Substitutions in an 80-residue helical minibinder against a bacterial blue copper domain

The target is a Blue (type 1) copper domain-containing protein from Bacteria; the sequence used may be a single domain of it.

Target sequence: MPRFHNSGESSPDKVFERDTWVNADDIPHLVSEKDGKFRSSALDTDEKFSQTLSTAGTVEYFCMIHPKMTGKIVVTP

Starting minibinder sequence: SAVVQAFYEALAKVAQRVPRQVAEGKESKDSILRLVRYIKGALRRAAEEAARARGMSDEDRRLLRLMDRLQAALLRLVRQ

Predicted complex (target, then binder):
Amino acid sequence: MPRFHNSGESSPDKVFERDTWVNADDIPHLVSEKDGKFRSSALDTDEKFSQTLSTAGTVEYFCMIHPKMTGKIVVTP
Amino acid sequence: SAVVQAFYEALAKVAQRVPRQVAEGKESKDSILRLVRYIKGALRRAAEEAARARGMSDEDRRLLRLMDRLQAALLRLVRQ
Repeated sequence: MPRFHNSGESSPDKVFERDTWVNADDIPHLVSEKDGKFRSSALDTDEKFSQTLSTAGTVEYFCMIHPKMTGKIVVTP
Repeated sequence: SAVVQAFYEALAKVAQRVPRQVAEGKESKDSILRLVRYIKGALRRAAEEAARARGMSDEDRRLLRLMDRLQAALLRLVRQ
């Protein structure tokens, strides 16, 4: 099972969240936002990709080479 | 295309690490065969994406050839 680990930091005074994806699998993955707002390069085992999310709402992402591998982050105000 | 580029980037990561891991004794025959199957599937999907796009760009054609060569190189590591 491909695995991304996500952690975030947010501020109540403005909408933002910094999220980090880490590839825990022994094959490469990518993080691609569903509407093309951002995408990572290929991430091999233990490599990381970080993104600042500055709009409240649901951010959906997927791996472009494993498109059924999806996830979402809820960014709160 | 973004999809063909993504597959190439993934396979380039594999190309960087597998020969080193084999030299260090950290890569098994079964692991290399899984990577070969991964590359073969990636190449097939990238070719299908290019076909749907009304024609393959020169860059996509070049990337597909490079991916095929990478697969062959990994198979040679298993056969030795």

Both the structures and the verdicts on binding below came out of structure prediction; nobody measured them.

The starting design sat on the target mainly through its first helix. Near the start of that helix, the binder's Ala2, Val3 and Ala6 lay against the target's Met64, with Ala6 also touching Leu30, and the binder's Phe7 covered Ile65. Further along, Glu9 hydrogen-bonded to the backbone of the target's Ala42, while Ala10 and Val14 rested on Pro28. Lys13 packed against Ala42 and Asp44 and formed a salt bridge with Glu47. Arg17 paired with Asp44 and hydrogen-bonded to the backbone of Asp26. From the second helix, Tyr38 covered Ile27 and Pro28. Each design below was compared with the running best, which at first was this starting design.

1. The first design put lysine in place of Ala6, in helix 1. It was expected to reduce affinity greatly, and the running best did not change. Ala6 had been a small, nonpolar contact for the target's Leu30 and Met64. The model could not place Lys6 reliably, so its new contacts are unknown. A likely reason is that a long, charged side chain suits that greasy spot poorly.

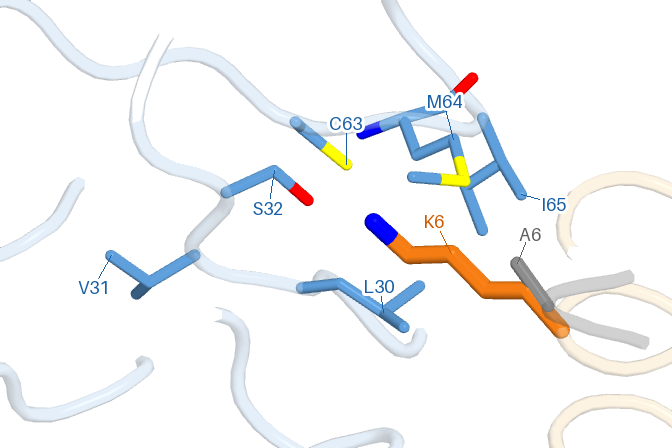
Lysine in place of the binder's Ala6, laid onto the earlier pose, with the target's Leu30, Met64 and Ile65 among the residues drawn; the old side chain is gray, the new one orange and the target's residues blue. Dashes in these pictures mark polar contacts in a single prediction; the discussion ignores those that don't recur across predictions.

2. Leucine in place of Lys13, in helix 1, was predicted to be severely damaging, so the substitution was dropped. Lys13 had packed on the target's Ala42 and Asp44 and paired with Glu47. Leu13 had no dependable predicted position. Leucine carries no charge, so it could not have replaced the salt bridge, which probably contributed to the loss.

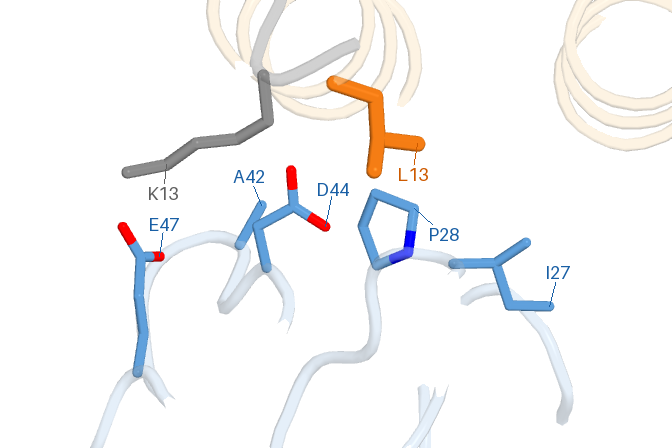
Leucine in place of the binder's Lys13, laid onto the earlier pose, with the target's Ala42, Asp44 and Glu47 among the residues drawn.

3. This design combined arginine in place of Tyr38, in helix 2, with proline in place of Ala72, in helix 3. Together they were predicted to be advantageous, and both were carried forward. Tyr38 had covered the target's Ile27 and Pro28; Arg38 kept Ile27 and formed salt bridges with Asp25 and Asp26, although it also came near the like-charged Arg3. Residue 72 had no steady target contact before or after. Elsewhere, the binder's Glu9 gained a salt bridge with the target's Arg39. The new charge pairing at position 38 may explain the gain, but the pair was not tested separately.

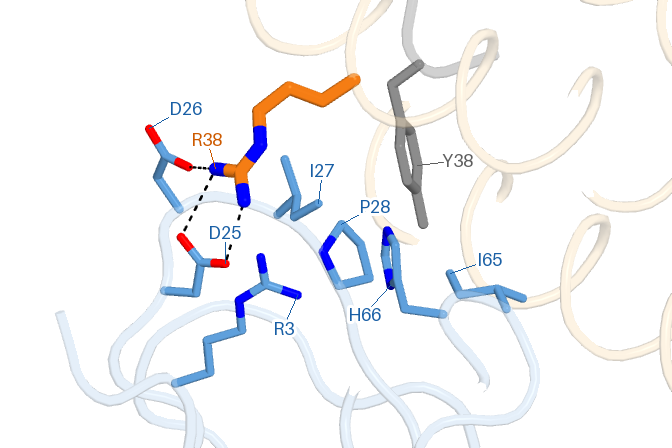
Arginine in place of the binder's Tyr38, with the target's Arg3, Asp25, Asp26 and Ile27 among the residues drawn.

4. Proline in place of Glu27, in the loop between the first two helices, was predicted to be very harmful and was not kept. Neither residue touched the target steadily. The changes appeared elsewhere: Arg17 no longer packed on the target's Asp44, and Arg38 lost its salt bridge with Asp25 along with its closeness to Arg3. Proline is unusually rigid, so it may have disturbed how the loop holds the helices, though the contacts alone do not prove it.

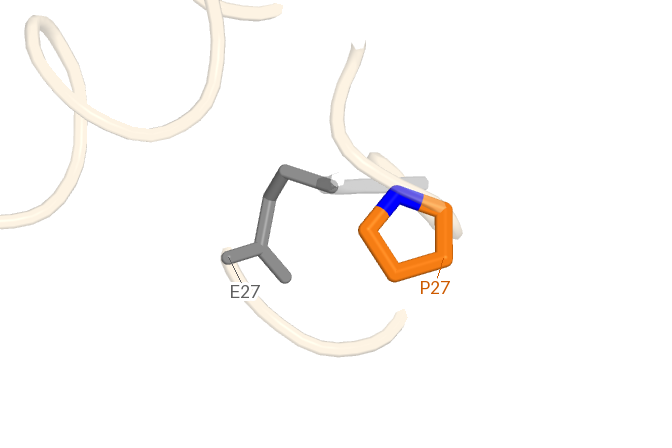
Proline in place of the binder's Glu27, where no target residue is close enough to be drawn.

5. Histidine in place of Arg17, in helix 1, was expected to reduce affinity by a wide margin; Arg17 stayed. That arginine had paired with the target's Asp44, packed against it, and hydrogen-bonded to the backbone of Asp26. His17 could not be positioned with confidence. Histidine is shorter and often uncharged, which may make it a weak substitute beside an aspartate.

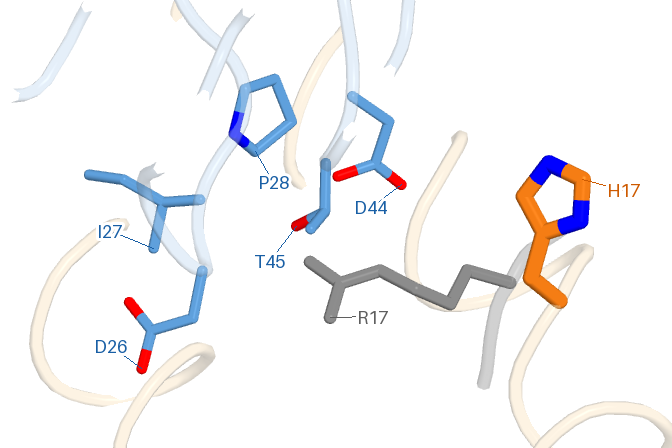
Histidine in place of the binder's Arg17, laid onto the earlier pose, with the target's Asp26, Asp44 and Thr45 among the residues drawn.

6. Arginine in place of Gln16, in helix 1, was predicted to be tolerated, with about the same result as the running best. It was not carried forward. Neither Gln16 nor Arg16 made a steady contact with the target, which fits the lack of change: the added positive charge had no evident partner there.

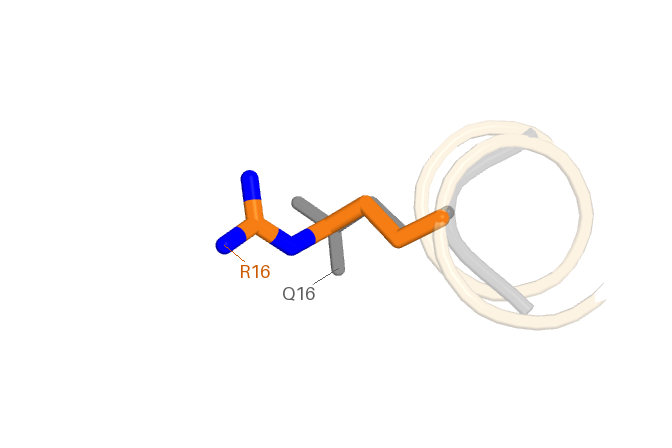
Arginine in place of the binder's Gln16, where no target residue is close enough to be drawn.

7. Glutamate in place of Lys13 was predicted to be highly damaging, and Lys13 remained. By this stage the lysine packed on the target's Pro28, Ala42 and Asp44 and still paired with Glu47. No trustworthy position emerged for Glu13. The substitution reversed the charge beside acidic target residues, so repulsion is the probable reason.

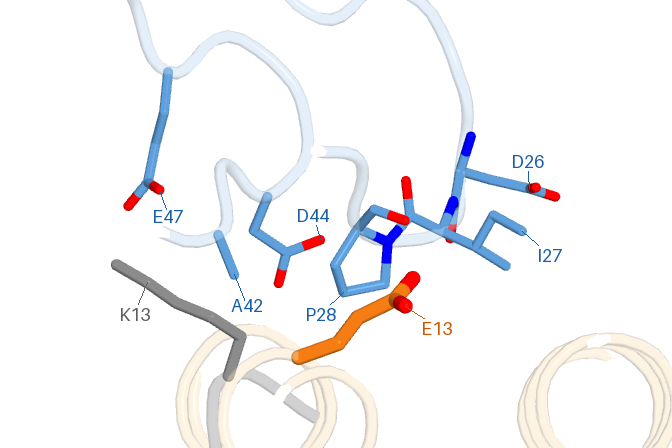
Glutamate in place of the binder's Lys13, laid onto the earlier pose, with the target's Pro28, Ala42, Asp44 and Glu47 among the residues drawn.

8. Here lysine replaced arginine twice, at Arg17 in helix 1 and at Arg38 in helix 2. The pair was expected to reduce affinity severely, and neither was kept. Lys17 still packed on and paired with the target's Asp44, but the hydrogen bond to the backbone of Asp26 was gone. Lys38 kept Ile27 and the salt bridge with Asp26 but lost the one with Asp25. Lysine keeps arginine's charge but has fewer groups for hydrogen bonding, which may matter here. The two effects cannot be separated.

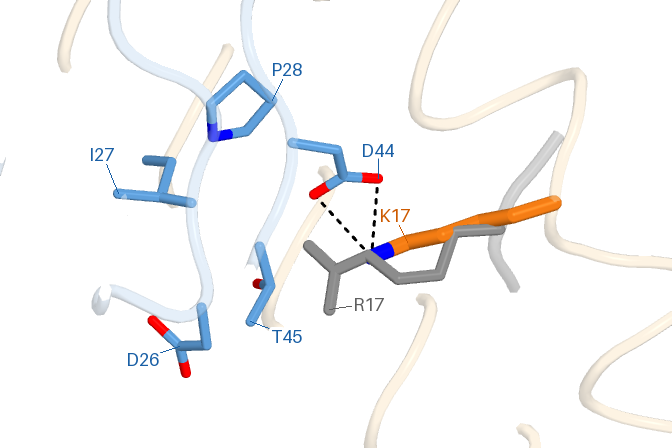
Lysine in place of the binder's Arg17, with the target's Asp26, Asp44 and Thr45 among the residues drawn.

9. Tryptophan in place of Phe7 and arginine in place of Glu9, both in helix 1, were together predicted to be extremely harmful. The running best stood. Phe7 had covered the target's Ile65, while Glu9 had paired with Arg39 and hydrogen-bonded to the backbone of Ala42. Neither new side chain was placed reliably. Arg9 would bring positive charge towards Arg39, a plausible problem, but the share due to Trp7 is unknown.

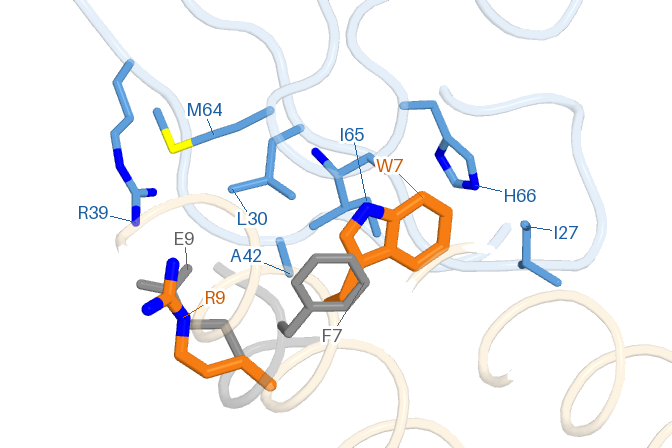
Tryptophan in place of the binder's Phe7 and arginine in place of Glu9, laid onto the earlier pose, with the target's Arg39, Ala42 and Ile65 among the residues drawn.

10. Histidine in place of Ala50, in helix 2, was expected to enhance affinity and was carried forward. Neither Ala50 nor His50 steadily touched the target. Small shifts appeared elsewhere: the binder's Leu35 moved its packing from the target's Ile27 to Asp26, and Arg38 was no longer close to Arg3. Less repulsion at Arg38 could have helped, but the contacts do not show how residue 50 would cause it.

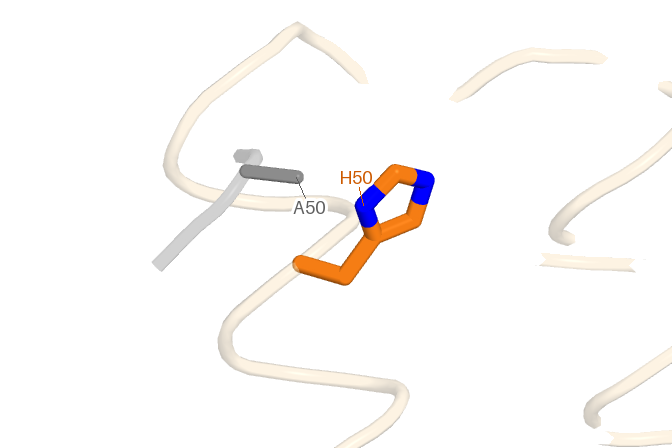
Histidine in place of the binder's Ala50, with the old binder laid onto the new pose and no target residue close enough to be drawn.

11. Leucine in place of Ala6 was predicted to be very damaging, so alanine was retained. Leu6 still packed on the target's Leu30 and Met64, but its surroundings changed. Val3 lost Met64, Glu9 lost its salt bridge with Arg39, and Arg38 again came near Arg3. The binder's Arg34 did gain a salt bridge with Asp26. Leucine is nonpolar like alanine but bulkier, so crowding is a reasonable inference.

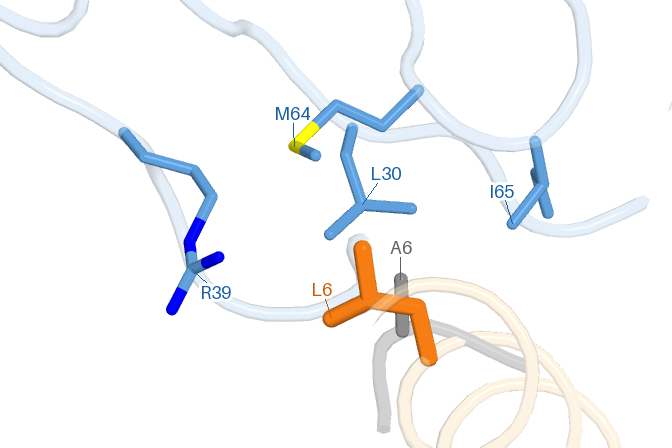
Leucine in place of the binder's Ala6, with the target's Leu30, Arg39, Met64 and Ile65 drawn.

12. Glutamine in place of Arg17 was expected to reduce affinity heavily, and it was discarded. Arg17 had paired with the target's Asp44 and hydrogen-bonded to the backbone of Asp26. The position of Gln17 was too uncertain to read. Glutamine is polar but uncharged, so it could not restore the salt bridge, a likely part of the loss.

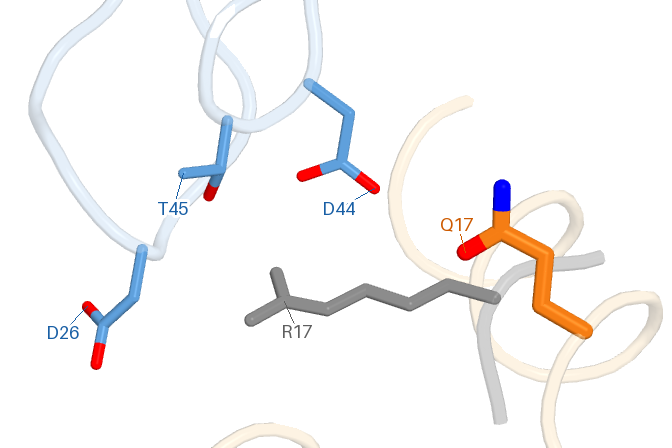
Glutamine in place of the binder's Arg17, laid onto the earlier pose, with the target's Asp26, Asp44 and Thr45 drawn.

13. Valine replaced both Ala6 and Phe7 in this design. The pair was predicted to be seriously harmful, and neither was kept. Val6 held the target's Leu30 and Met64 and added Ile65, whereas Val7 made only slight contact with Ile65, which Phe7 had covered. Leu35 regained Ile27. The smaller side chain at position 7 may have left Ile65 poorly covered, although the design does not isolate that substitution.

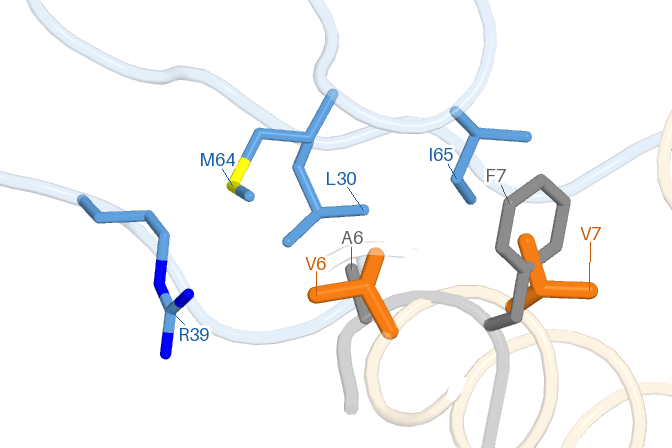
Valine in place of the binder's Ala6 and Phe7, with the target's Leu30, Arg39, Met64 and Ile65 drawn.

14. Glycine in place of Ala6 and aspartate in place of Glu9 were together predicted to be damaging, clearly though not drastically. The running best was unchanged. Gly6 kept only faint contact with the target's Leu30 and Ile65. Asp9 grazed Ala42 and lost both the salt bridge with Arg39 and the hydrogen bond to Ala42's backbone. Aspartate has glutamate's charge on a shorter side chain, so reach may be the issue there; Gly6 could equally have contributed.

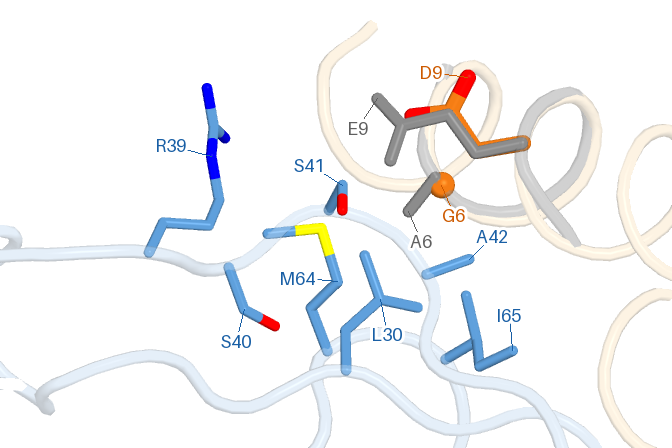
Glycine in place of the binder's Ala6 and aspartate in place of Glu9, with the target's Leu30, Arg39, Ala42 and Met64 among the residues drawn.

15. Valine in place of Ile39 and phenylalanine in place of Lys40, neighbours in helix 2, were together predicted to be helpful. Both were carried forward. Val39 made the same light contact with the target's Asp26 and Pro28 as Ile39 had, and residue 40 had no steady target contact either way. Arg38 now also packed on Asp26. That is a modest change, and the contacts do not fully explain the gain or divide it between the two substitutions.

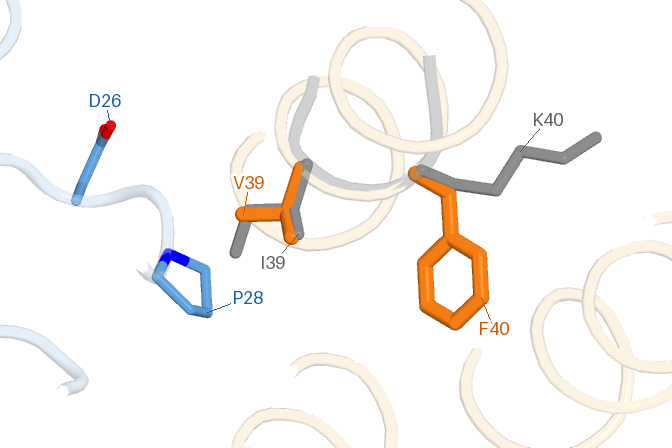
Valine in place of the binder's Ile39 and phenylalanine in place of Lys40, with the target's Asp26 and Pro28 drawn.

16. Serine in place of Ala2 and valine in place of Phe7, both in helix 1, were expected to reduce affinity sharply as a pair, and were left out. Ser2 packed on the target's Met64 more firmly than Ala2 had, but Val7 lost steady contact with Ile65. In helix 2, Val39 gained Ile27 and Pro28, Arg38 exchanged packing on Asp26 for Ile27, and the binder's Ala42 lost Ile27. Lys13 also stopped packing on Glu47. The lost aromatic bulk at position 7 is the likelier cause, though the pair leaves this unproven.

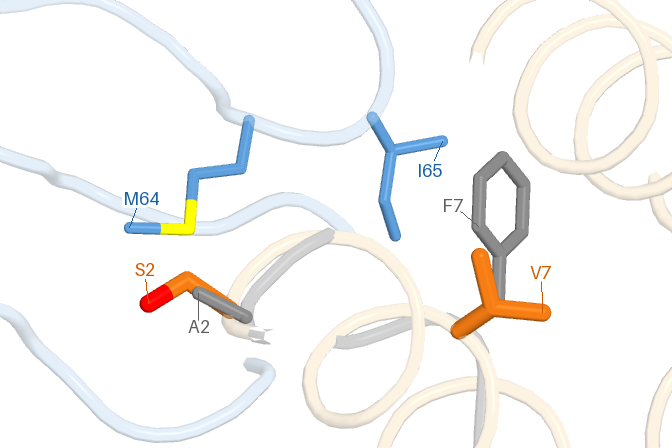
Serine in place of the binder's Ala2 and valine in place of Phe7, with the target's Met64 and Ile65 drawn.

17. Valine in place of Ala6 and serine in place of Glu9 were jointly predicted to be very harmful, and the running best held. Val6 kept all of Ala6's packing, on the target's Leu30, Met64 and Ile65. Ser9 only brushed Ala42, losing the salt bridge with Arg39 and the backbone hydrogen bond. Val3 also lost Met64, and Lys13 lost its packing on Glu47. Serine is short and uncharged, so it could not pair with Arg39, a probable contributor alongside any effect of Val6.

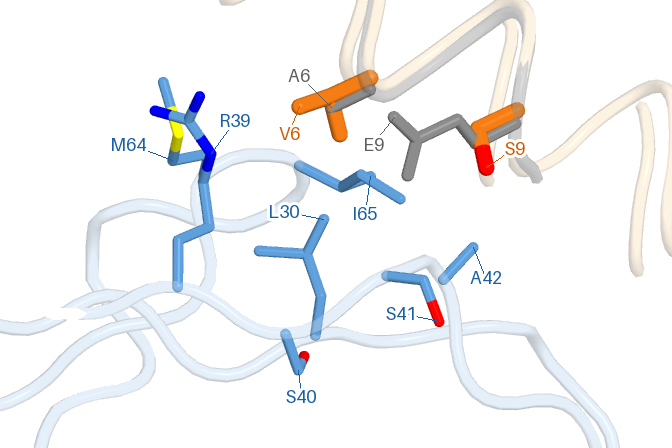
Valine in place of the binder's Ala6 and serine in place of Glu9, with the target's Leu30, Arg39, Ala42 and Met64 among the residues drawn.

18. Lysine replaced both Ala10 and Arg17 in helix 1. The combination was predicted to be profoundly damaging, and both original residues stayed. Ala10 had rested on the target's Pro28. Arg17 had paired with Asp44 and hydrogen-bonded to Thr45 and to the backbone of Asp26. Neither lysine could be placed confidently. A charged side chain in place of a small nonpolar one against Pro28 may have hurt, but the change at Arg17 came with it.

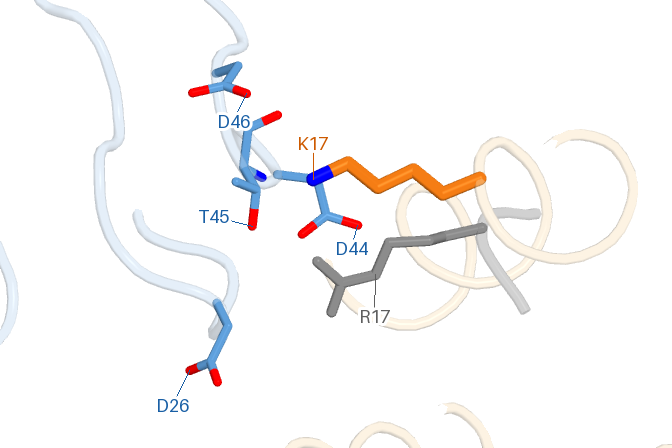
Lysine in place of the binder's Arg17, laid onto the earlier pose, with the target's Asp26, Asp44, Thr45 and Asp46 drawn.

The overall best was therefore the design with arginine at 38, proline at 72, histidine at 50, valine at 39 and phenylalanine at 40. It was predicted to bind far better than the starting design, and its modelled interface was confident.

Final minibinder sequence: SAVVQAFYEALAKVAQRVPRQVAEGKESKDSILRLVRRVFGALRRAAEEHARARGMSDEDRRLLRLMDRLQPALLRLVRQ

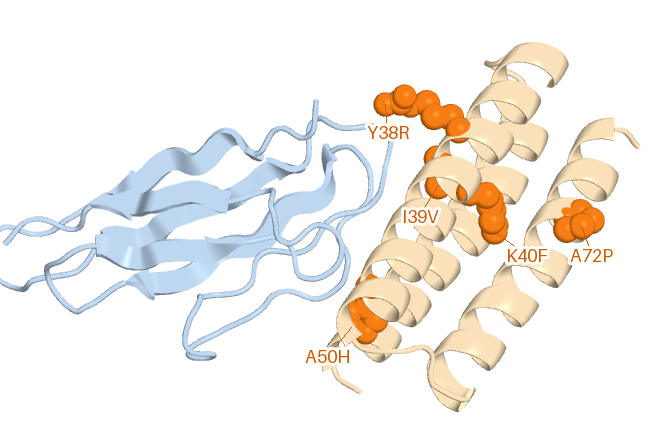
The whole final complex, with the target in pale blue, the binder in pale orange and the side chains that differ from the start shown as orange spheres.

What this target wants from a binder, as far as these predictions go, is a first helix that combines small nonpolar contacts with well-placed charges. Position 6 favored alanine against the target's Leu30 and Met64: lysine and leucine each failed alone, while valine and glycine failed only in company. Position 7 favored phenylalanine over Ile65, and position 9 favored glutamate, which reached both Arg39 and the backbone of Ala42; every test at these two came in a pair, so the evidence is weaker. Position 10 appeared to want something small against Pro28, again from a paired test.

Position 13 favored lysine facing Asp44 and Glu47, since both an uncharged and an acidic replacement were predicted to be highly damaging. Position 17 favored arginine beside Asp26 and Asp44: histidine and glutamine failed alone, and lysine failed in both pairs. In helix 2, arginine at 38 suited the acidic Asp25 and Asp26, although its benefit arrived together with proline at 72.

The predictions advise against losing or reversing the positive charge at 13, and against a proline at 27 in the first loop. Residues without steady target contact still mattered unevenly: position 16 accepted arginine, histidine at 50 helped, and proline at 27 did great harm. Distance from the target, then, did not make a substitution safe.